# An antibody Fv against a helix-turn-helix protein

A tryptophan on a target helix, surrounded by residues from both antibody chains, is the landmark of this binding site. The target is a helix-turn-helix domain-containing protein from the Terrabacteria group. All structures and binding effects here are computed predictions, not experimental measurements.

Target: MSTTMNPEKRRAELAHFLRNRRSRLAPTQVGLPEAGRRRTPGLRREEVATLANVSVTWYTWLEQGRDIKVSVPVLEGIGRCIIVP

Starting Fv: VH: QVQLVQSGAEVKKPGASVKVSCRASGYSITTGSISWVRQAPGQGLEWMGWISANLNQADYSQKLQGRVTMTTDTSTNTVYMELRTLQSDDTAVYYCAREPVPNLPTLEYPGFDVWGQGTTVTVSS VL: DVVMTQSPLSLPVTLGQPASISCRSSQSLYYDDDGNYLNWFQQGPGQSPRRLIYKASNRDSGVPDRFSGSGSGTDFTLKISRVEAEDVGVYYCMQYLHPPITFGGGTKVEIK

Predicted starting complex, target first:
Amino acid sequence: MSTTMNPEKRRAELAHFLRNRRSRLAPTQVGLPEAGRRRTPGLRREEVATLANVSVTWYTWLEQGRDIKVSVPVLEGIGRCIIVP
Amino acid sequence: QVQLVQSGAEVKKPGASVKVSCRASGYSITTGSISWVRQAPGQGLEWMGWISANLNQADYSQKLQGRVTMTTDTSTNTVYMELRTLQSDDTAVYYCAREPVPNLPTLEYPGFDVWGQGTTVTVSS
Amino acid sequence: DVVMTQSPLSLPVTLGQPASISCRSSQSLYYDDDGNYLNWFQQGPGQSPRRLIYKASNRDSGVPDRFSGSGSGTDFTLKISRVEAEDVGVYYCMQYLHPPITFGGGTKVEIK
Repeated sequence: MSTTMNPEKRRAELAHFLRNRRSRLAPTQVGLPEAGRRRTPGLRREEVATLANVSVTWYTWLEQGRDIKVSVPVLEGIGRCIIVP
Repeated sequence: QVQLVQSGAEVKKPGASVKVSCRASGYSITTGSISWVRQAPGQGLEWMGWISANLNQADYSQKLQGRVTMTTDTSTNTVYMELRTLQSDDTAVYYCAREPVPNLPTLEYPGFDVWGQGTTVTVSS
Repeated sequence: DVVMTQSPLSLPVTLGQPASISCRSSQSLYYDDDGNYLNWFQQGPGQSPRRLIYKASNRDSGVPDRFSGSGSGTDFTLKISRVEAEDVGVYYCMQYLHPPITFGGGTKVEIK
């Protein structure tokens, strides 16, 4: 373990990272159409959940820093969906 | 077209276990998650937990932790819920319900868009 | 756990008249600018629940336009503009923002 951190703080930092990252992506940067009247800058939670093939409710709880089970492969899969090369 | 079809009614004695199946058609259970919700006679709805096949993860309500196990069989597109150490207050109708992952660009919205028909489990001495 | 309180518990309605069902949450269901994580379900006699409204105000496909949802934060309303015989049943609100998922106690709509 390279870092020993309070689990609640680690979850909060992950939640903050995920929110910040998706809020700065345009839909076209991840292969989505720039459609409709969007009130939210960046990607919606539903769009991230669809791209990562996870349930919207599960993703929303992850983004809130809730104490839910999540594996490193799942986190990496989500990260790949919201990171533009 | 998306359907969830559950196994038939069960009558059990206290201390036994029950395993209820929920077979999906019209979509793959490897997308999204399936929750189990129960309803005791004349009562409201109680969320028991959920399972996601693609995450290979299940989470259970704190009340039922230790007594419930949810599993999947992707080859038959089926989810199972097993409740152990049954007591009379476990008598209920048990529902499976889908939390979808929408296809882009037509987003489907969350929160149990499709429900199974329910499975009555009666626990009596 | 978030407590969802519905009122009234029983709602007898004359055919063709409006009906209004209240749902209150012990915590806010509004999250960021993504809206309210509150759904409404209808359960007919002997049937499984059916989703009517998602995210507080959006009608599901195939739901008649006489149903409408409104509200935000902690206070939500389901309205039926003109009640029909097929509308009898128990209506539940559900929150899915805060684990665990919780439901209101239900409102039984019946024709008087």

H: and L: mark heavy- and light-chain residues, numbered sequentially along each chain. Unprefixed residues belong to the target. The landmark, W61, meets H:W50 and CDR-L3, while CDR-L1 faces R45 and CDR-H3 reaches T50 and T57. Each variant is made from the running best, initially the starting Fv.

## 1. H:S33T + L:L97N

Computed against the starting Fv, H:S33T + L:L97N is positive for binding and becomes the running best. In CDR-H1, threonine's extra methyl group turns a glancing contact with S55 into packing. In CDR-L3, leucine hydrogen-bonds to W61 and Q64 only through its backbone, whereas asparagine bonds to Q64 with its side chain and to R66 with its backbone. Either change may explain the gain.

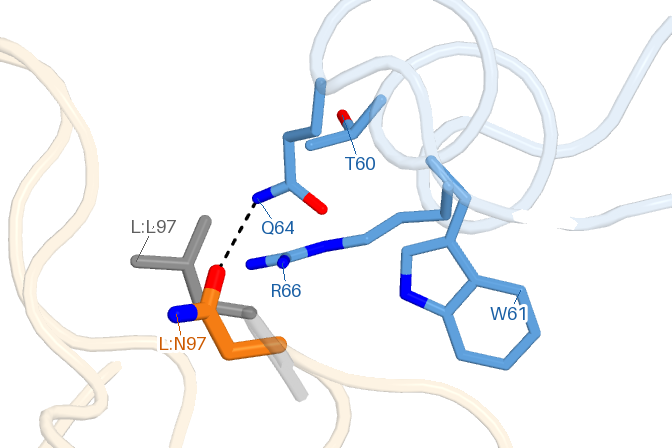
L:L97N near W61, Q64 and R66, with the old side chain gray, the new one orange and target residues blue. Dashes in these pictures mark polar contacts in a single prediction; some don't hold up in repeat predictions, and the text doesn't count them.

## 2. L:Y31F + L:Y96S

L:Y31F + L:Y96S is likely neutral for binding and is not kept. Phenylalanine in CDR-L1 loses the hydrogen bond to R19 but still lies against R45, T60 and Q64. Serine in CDR-L3 gives up packing with T57 but preserves the backbone bond to W61. Both lost contacts appear dispensable.

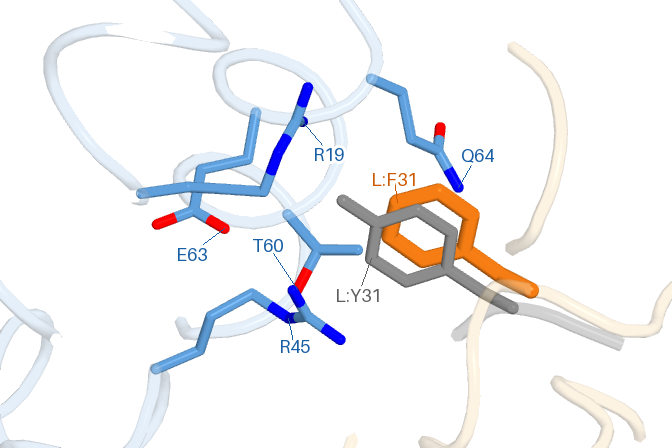
L:Y31F near R19, R45, T60 and Q64.

## 3. H:L55Y

Judged against the running best, H:L55Y improves predicted binding and is kept. The CDR-H2 leucine touches V54, W58 and V74. Tyrosine leaves W58, extends to P73 and G77, and hydrogen-bonds to the backbone of A52. A broad ring with a polar tip seems to suit this largely nonpolar patch.

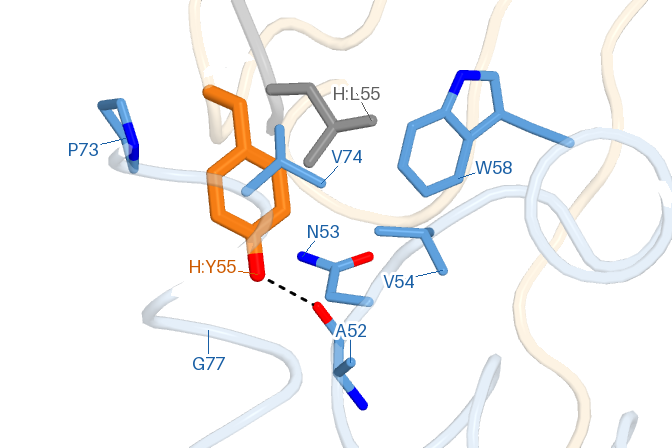
H:L55Y near A52, V54, P73, V74 and G77.

## 4. H:T30L

With H:T30L, the Fv is predicted to bind about as tightly as the running best, which stands. This CDR-H1 position bonds to N53 through its backbone, which leucine does as well as threonine.

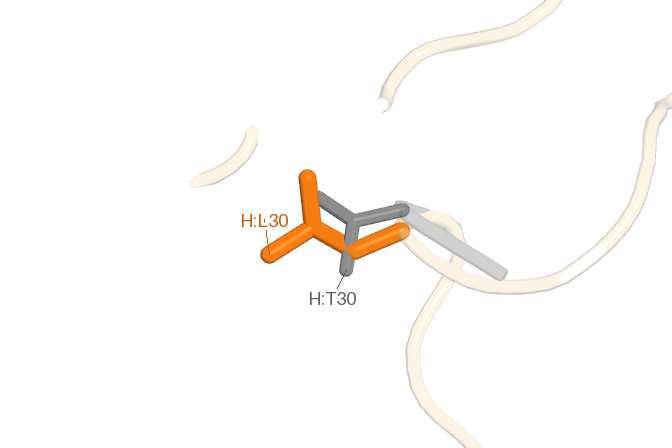
H:T30L, with no target residue close enough to draw.

## 5. H:Y55L + L:D34S

The computed effect of H:Y55L + L:D34S is strongly negative for binding, and the pair is dropped. Leucine regains W58 but forfeits A52, P73 and G77. In CDR-L1, serine only grazes R45, where aspartate forms a salt bridge. This variant alone cannot apportion the loss.

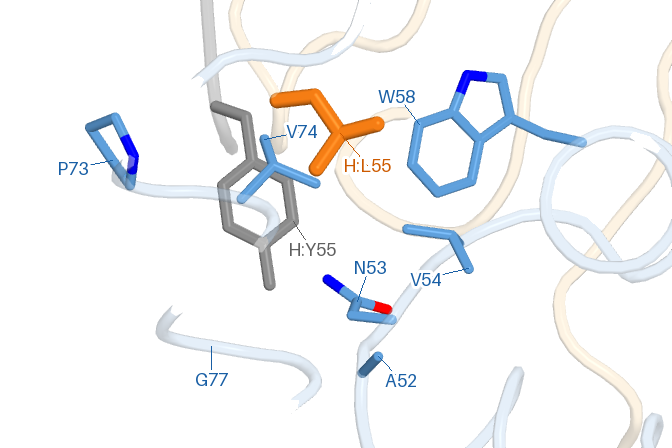
H:Y55L near A52, W58, P73 and G77.

## 6. L:D34S

L:D34S alone is likely neutral for binding, so aspartate stays. Serine replaces the R45 salt bridge with a hydrogen bond and removes a negative charge near E46, effects that may cancel. The loss in variant 5 therefore probably comes mainly from removing H:Y55.

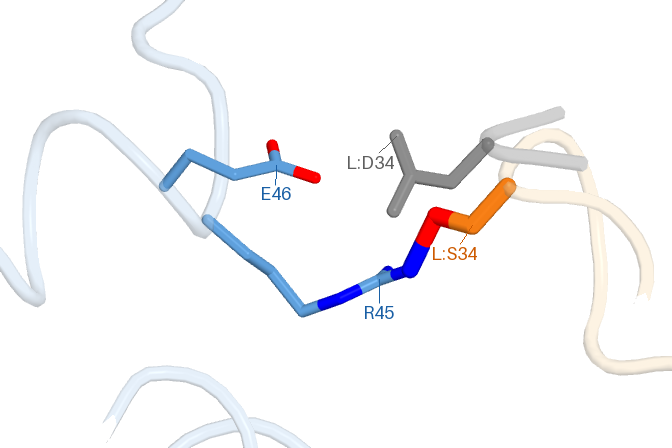
L:D34S near R45 and E46.

## 7. H:G32D + H:Y55D

Relative to the running best, H:G32D + H:Y55D greatly diminishes predicted binding and is dropped. CDR-H1 loses the glycine's backbone bond to N53. Aspartate at H:55 bonds to S71 and touches V74 but abandons A52, V54, P73 and G77. A short, charged side chain probably covers this patch poorly, though either change could be costly.

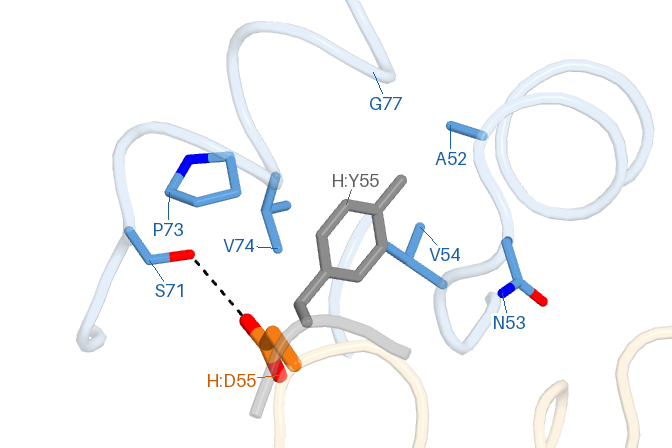
H:Y55D near A52, V54, S71 and V74.

## 8. H:G32L + H:D59Y

H:G32L + H:D59Y gives a predicted looser binder than the running best and is set aside. In CDR-H2, tyrosine rests against I68, where aspartate only brushes K69. Replacing the glycine again removes its bond to N53, hinting that H:32 has little room for a side chain, although it is never changed alone.

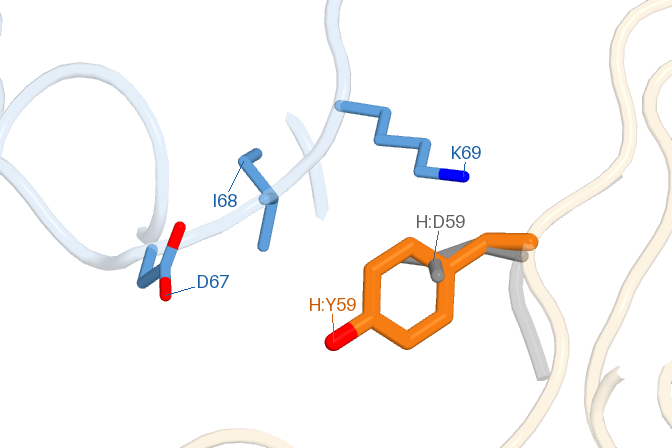
H:D59Y near I68 and K69.

## 9. H:W50K

Computed against the running best, H:W50K is strongly negative for binding and is discarded. The CDR-H2 tryptophan spans S55, T57, W58 and W61, while lysine reaches only S55 and W58. H:E99 also loses bonds to S55 and the T57 backbone. A flexible, charged chain seems a poor substitute for a flat ring against the target's tryptophans.

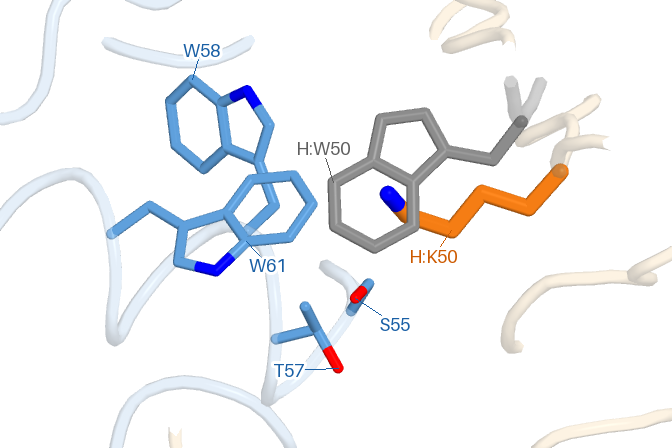
H:W50K near S55, T57, W58 and W61.

## 10. H:Q57I

H:Q57I is likely neutral for binding and is not adopted. This CDR-H2 position trades a hydrogen bond to S71 for nonpolar contact with the same residue, suggesting that the bond is not essential.

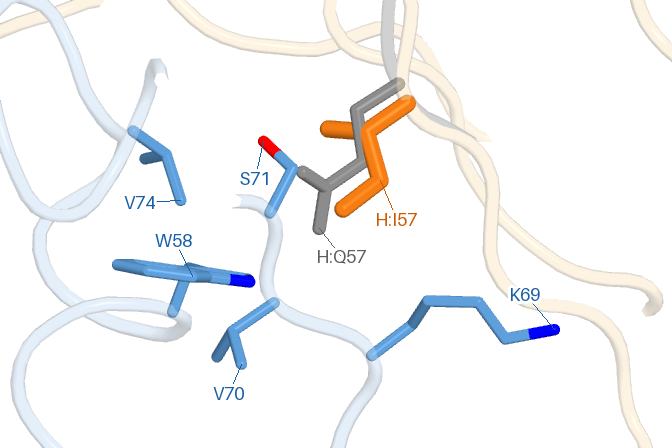
H:Q57I near K69, S71 and V74.

## 11. L:D33N + L:Y96F

Judged against the running best, L:D33N + L:Y96F improves predicted binding, and both changes are kept. In CDR-L1, aspartate scarcely reaches T40, and asparagine makes no lasting contact. Phenylalanine retains tyrosine's packing with T57 and backbone bond to W61. H:P102 gains packing with T50, but the contacts do not clearly explain the improvement.

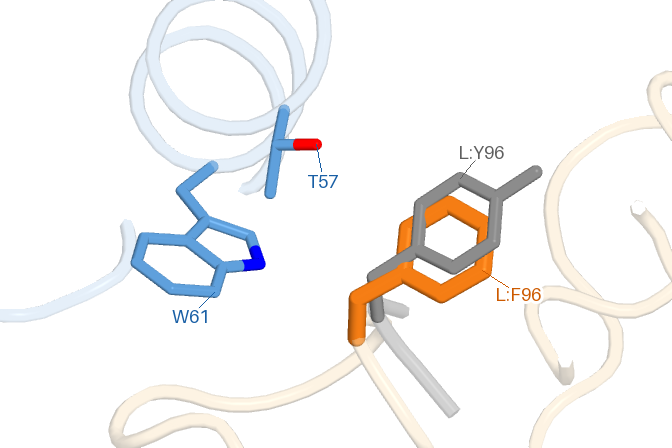
L:Y96F near T57 and W61.

## 12. H:Q57P

With H:Q57P, the Fv is predicted to bind far more loosely, so glutamine stays. Proline touches K69 instead of bonding to S71, and H:T30, H:G32 and H:N54 all lose their hold on N53. Since isoleucine is tolerated here, the likely cause is proline's constrained backbone reshaping CDR-H2.

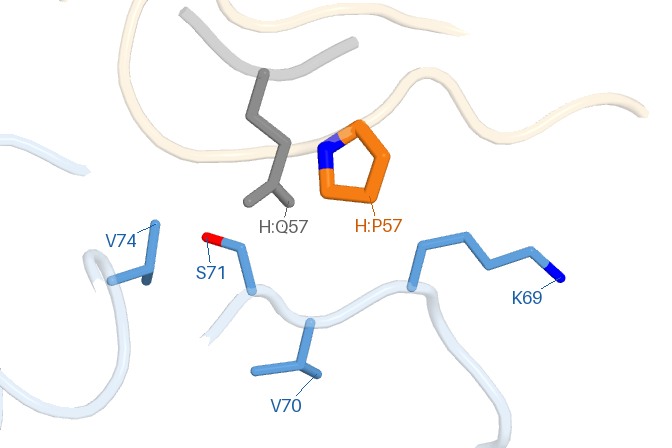
H:Q57P near K69 and S71.

## 13. L:Y31N + L:N33D

The computed effect of L:Y31N + L:N33D is negative for binding, and neither change is kept. Asparagine at L:31 hydrogen-bonds to R45 but gives up the ring's packing with R45, T60 and Q64. The restored aspartate only skims R39 and T40. Losing the ring is a plausible cause, but the reversal at L:33 may contribute.

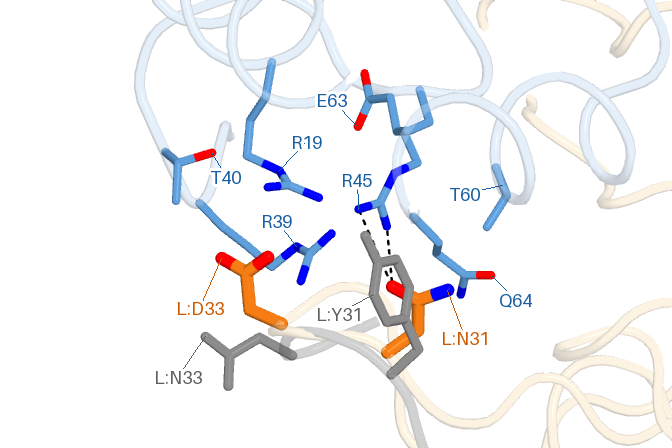
L:Y31N + L:N33D near R39, T40, R45, T60 and Q64.

## 14. H:E99Y

H:E99Y is likely to be highly detrimental to binding and is discarded. The CDR-H3 glutamate hydrogen-bonds to S55, T57 and the backbones of V56 and T57. Tyrosine lies against S55 and T57 but keeps only the bonds to T57. A carboxylate is probably better at accepting bonds from the hydroxyls and exposed amides at the start of this helix.

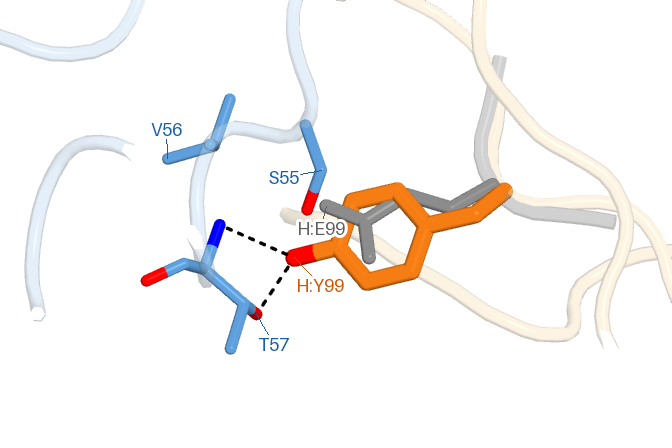
H:E99Y near S55, V56 and T57.

## 15. L:P99F

Relative to the running best, L:P99F greatly diminishes predicted binding and is dropped. The CDR-L3 proline nestles against W61, R66 and I68. Phenylalanine loses R66, and the salt bridge from L:D32 to R45 also disappears. Proline's compact ring may both fit this spot and hold the loop's shape.

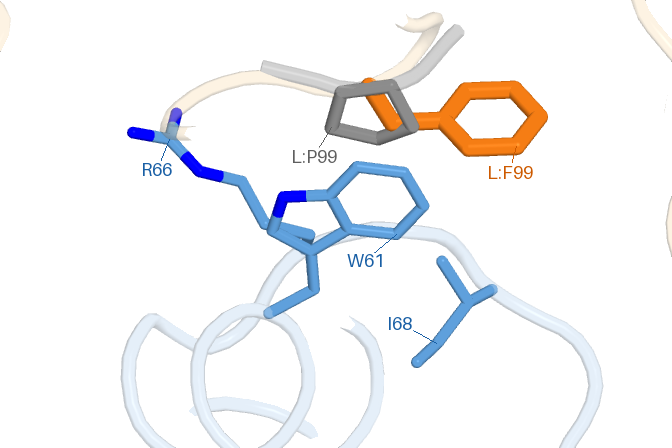
L:P99F near W61, R66 and I68.

## 16. H:Q57P + L:Y31N

H:Q57P + L:Y31N gives a predicted looser binder than the running best and is set aside. Proline again trades S71 for K69, and heavy-chain contacts with N53 are lost. Asparagine hardly reaches R45 and leaves T60 and Q64. The loss is smaller than with proline alone, perhaps because the Fv settles differently, bringing H:W47 against W61 and H:Y55 against W58.

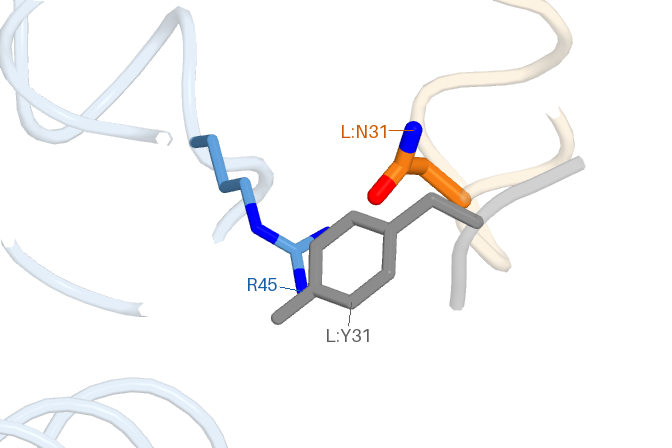
L:Y31N near R45, with the old binder laid onto the new pose.

## 17. L:I101Y

Computed against the running best, L:I101Y is positive for binding and is kept. The CDR-L3 isoleucine touches only W61. Tyrosine preserves that contact, lies against T57 and hydrogen-bonds to it. As at H:55, a ring tipped with a hydroxyl appears to serve nonpolar and polar neighbors at once.

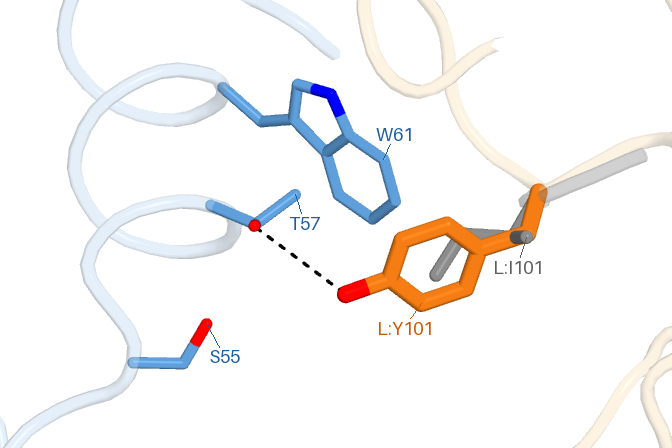
L:I101Y near S55, T57 and W61.

## The final design

Variant 17 is the overall best, with a confidently modelled interface and predicted binding far better than the start. It carries H:S33T + H:L55Y + L:D33N + L:Y96F + L:L97N + L:I101Y.

Final Fv: VH: QVQLVQSGAEVKKPGASVKVSCRASGYSITTGTISWVRQAPGQGLEWMGWISANYNQADYSQKLQGRVTMTTDTSTNTVYMELRTLQSDDTAVYYCAREPVPNLPTLEYPGFDVWGQGTTVTVSS VL: DVVMTQSPLSLPVTLGQPASISCRSSQSLYYDNDGNYLNWFQQGPGQSPRRLIYKASNRDSGVPDRFSGSGSGTDFTLKISRVEAEDVGVYYCMQFNHPPYTFGGGTKVEIK

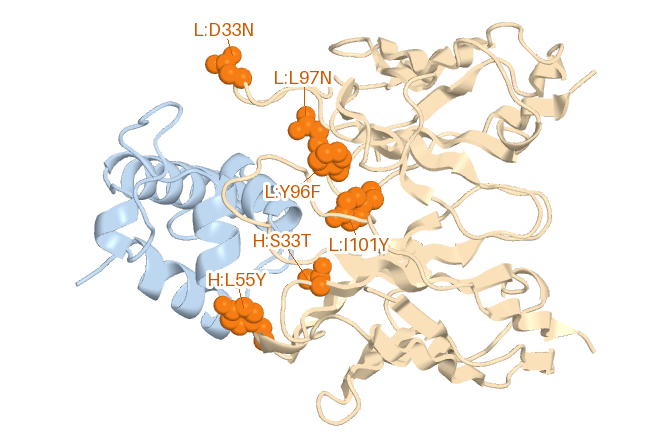
The final complex, with the target pale blue, the binder pale orange and side chains that differ from the start shown as orange spheres.

## What this target wants

The predictions favor rings around W61: tryptophan at H:50, proline at L:99 and tyrosine at L:101, which also bonds to T57. They favor glutamate at H:99 for the polar groups of S55, V56 and T57, and tyrosine at H:55 to cover V54, P73 and V74 while bonding to A52.

Paired changes give less certain support for an aromatic ring at L:31, glycine at H:32 and the retained residues at H:33, L:33, L:96 and L:97. There is latitude at H:30, L:34 and H:57, where leucine, serine and isoleucine, respectively, make little predicted difference.

The predictions disfavor proline at H:57, lysine at H:50, a smaller side chain at H:55, and bulky aromatics at H:99 or L:99. Added bulk appears to help where it extends existing contacts, and to hurt where it disrupts a hydrogen-bond network or a close fit.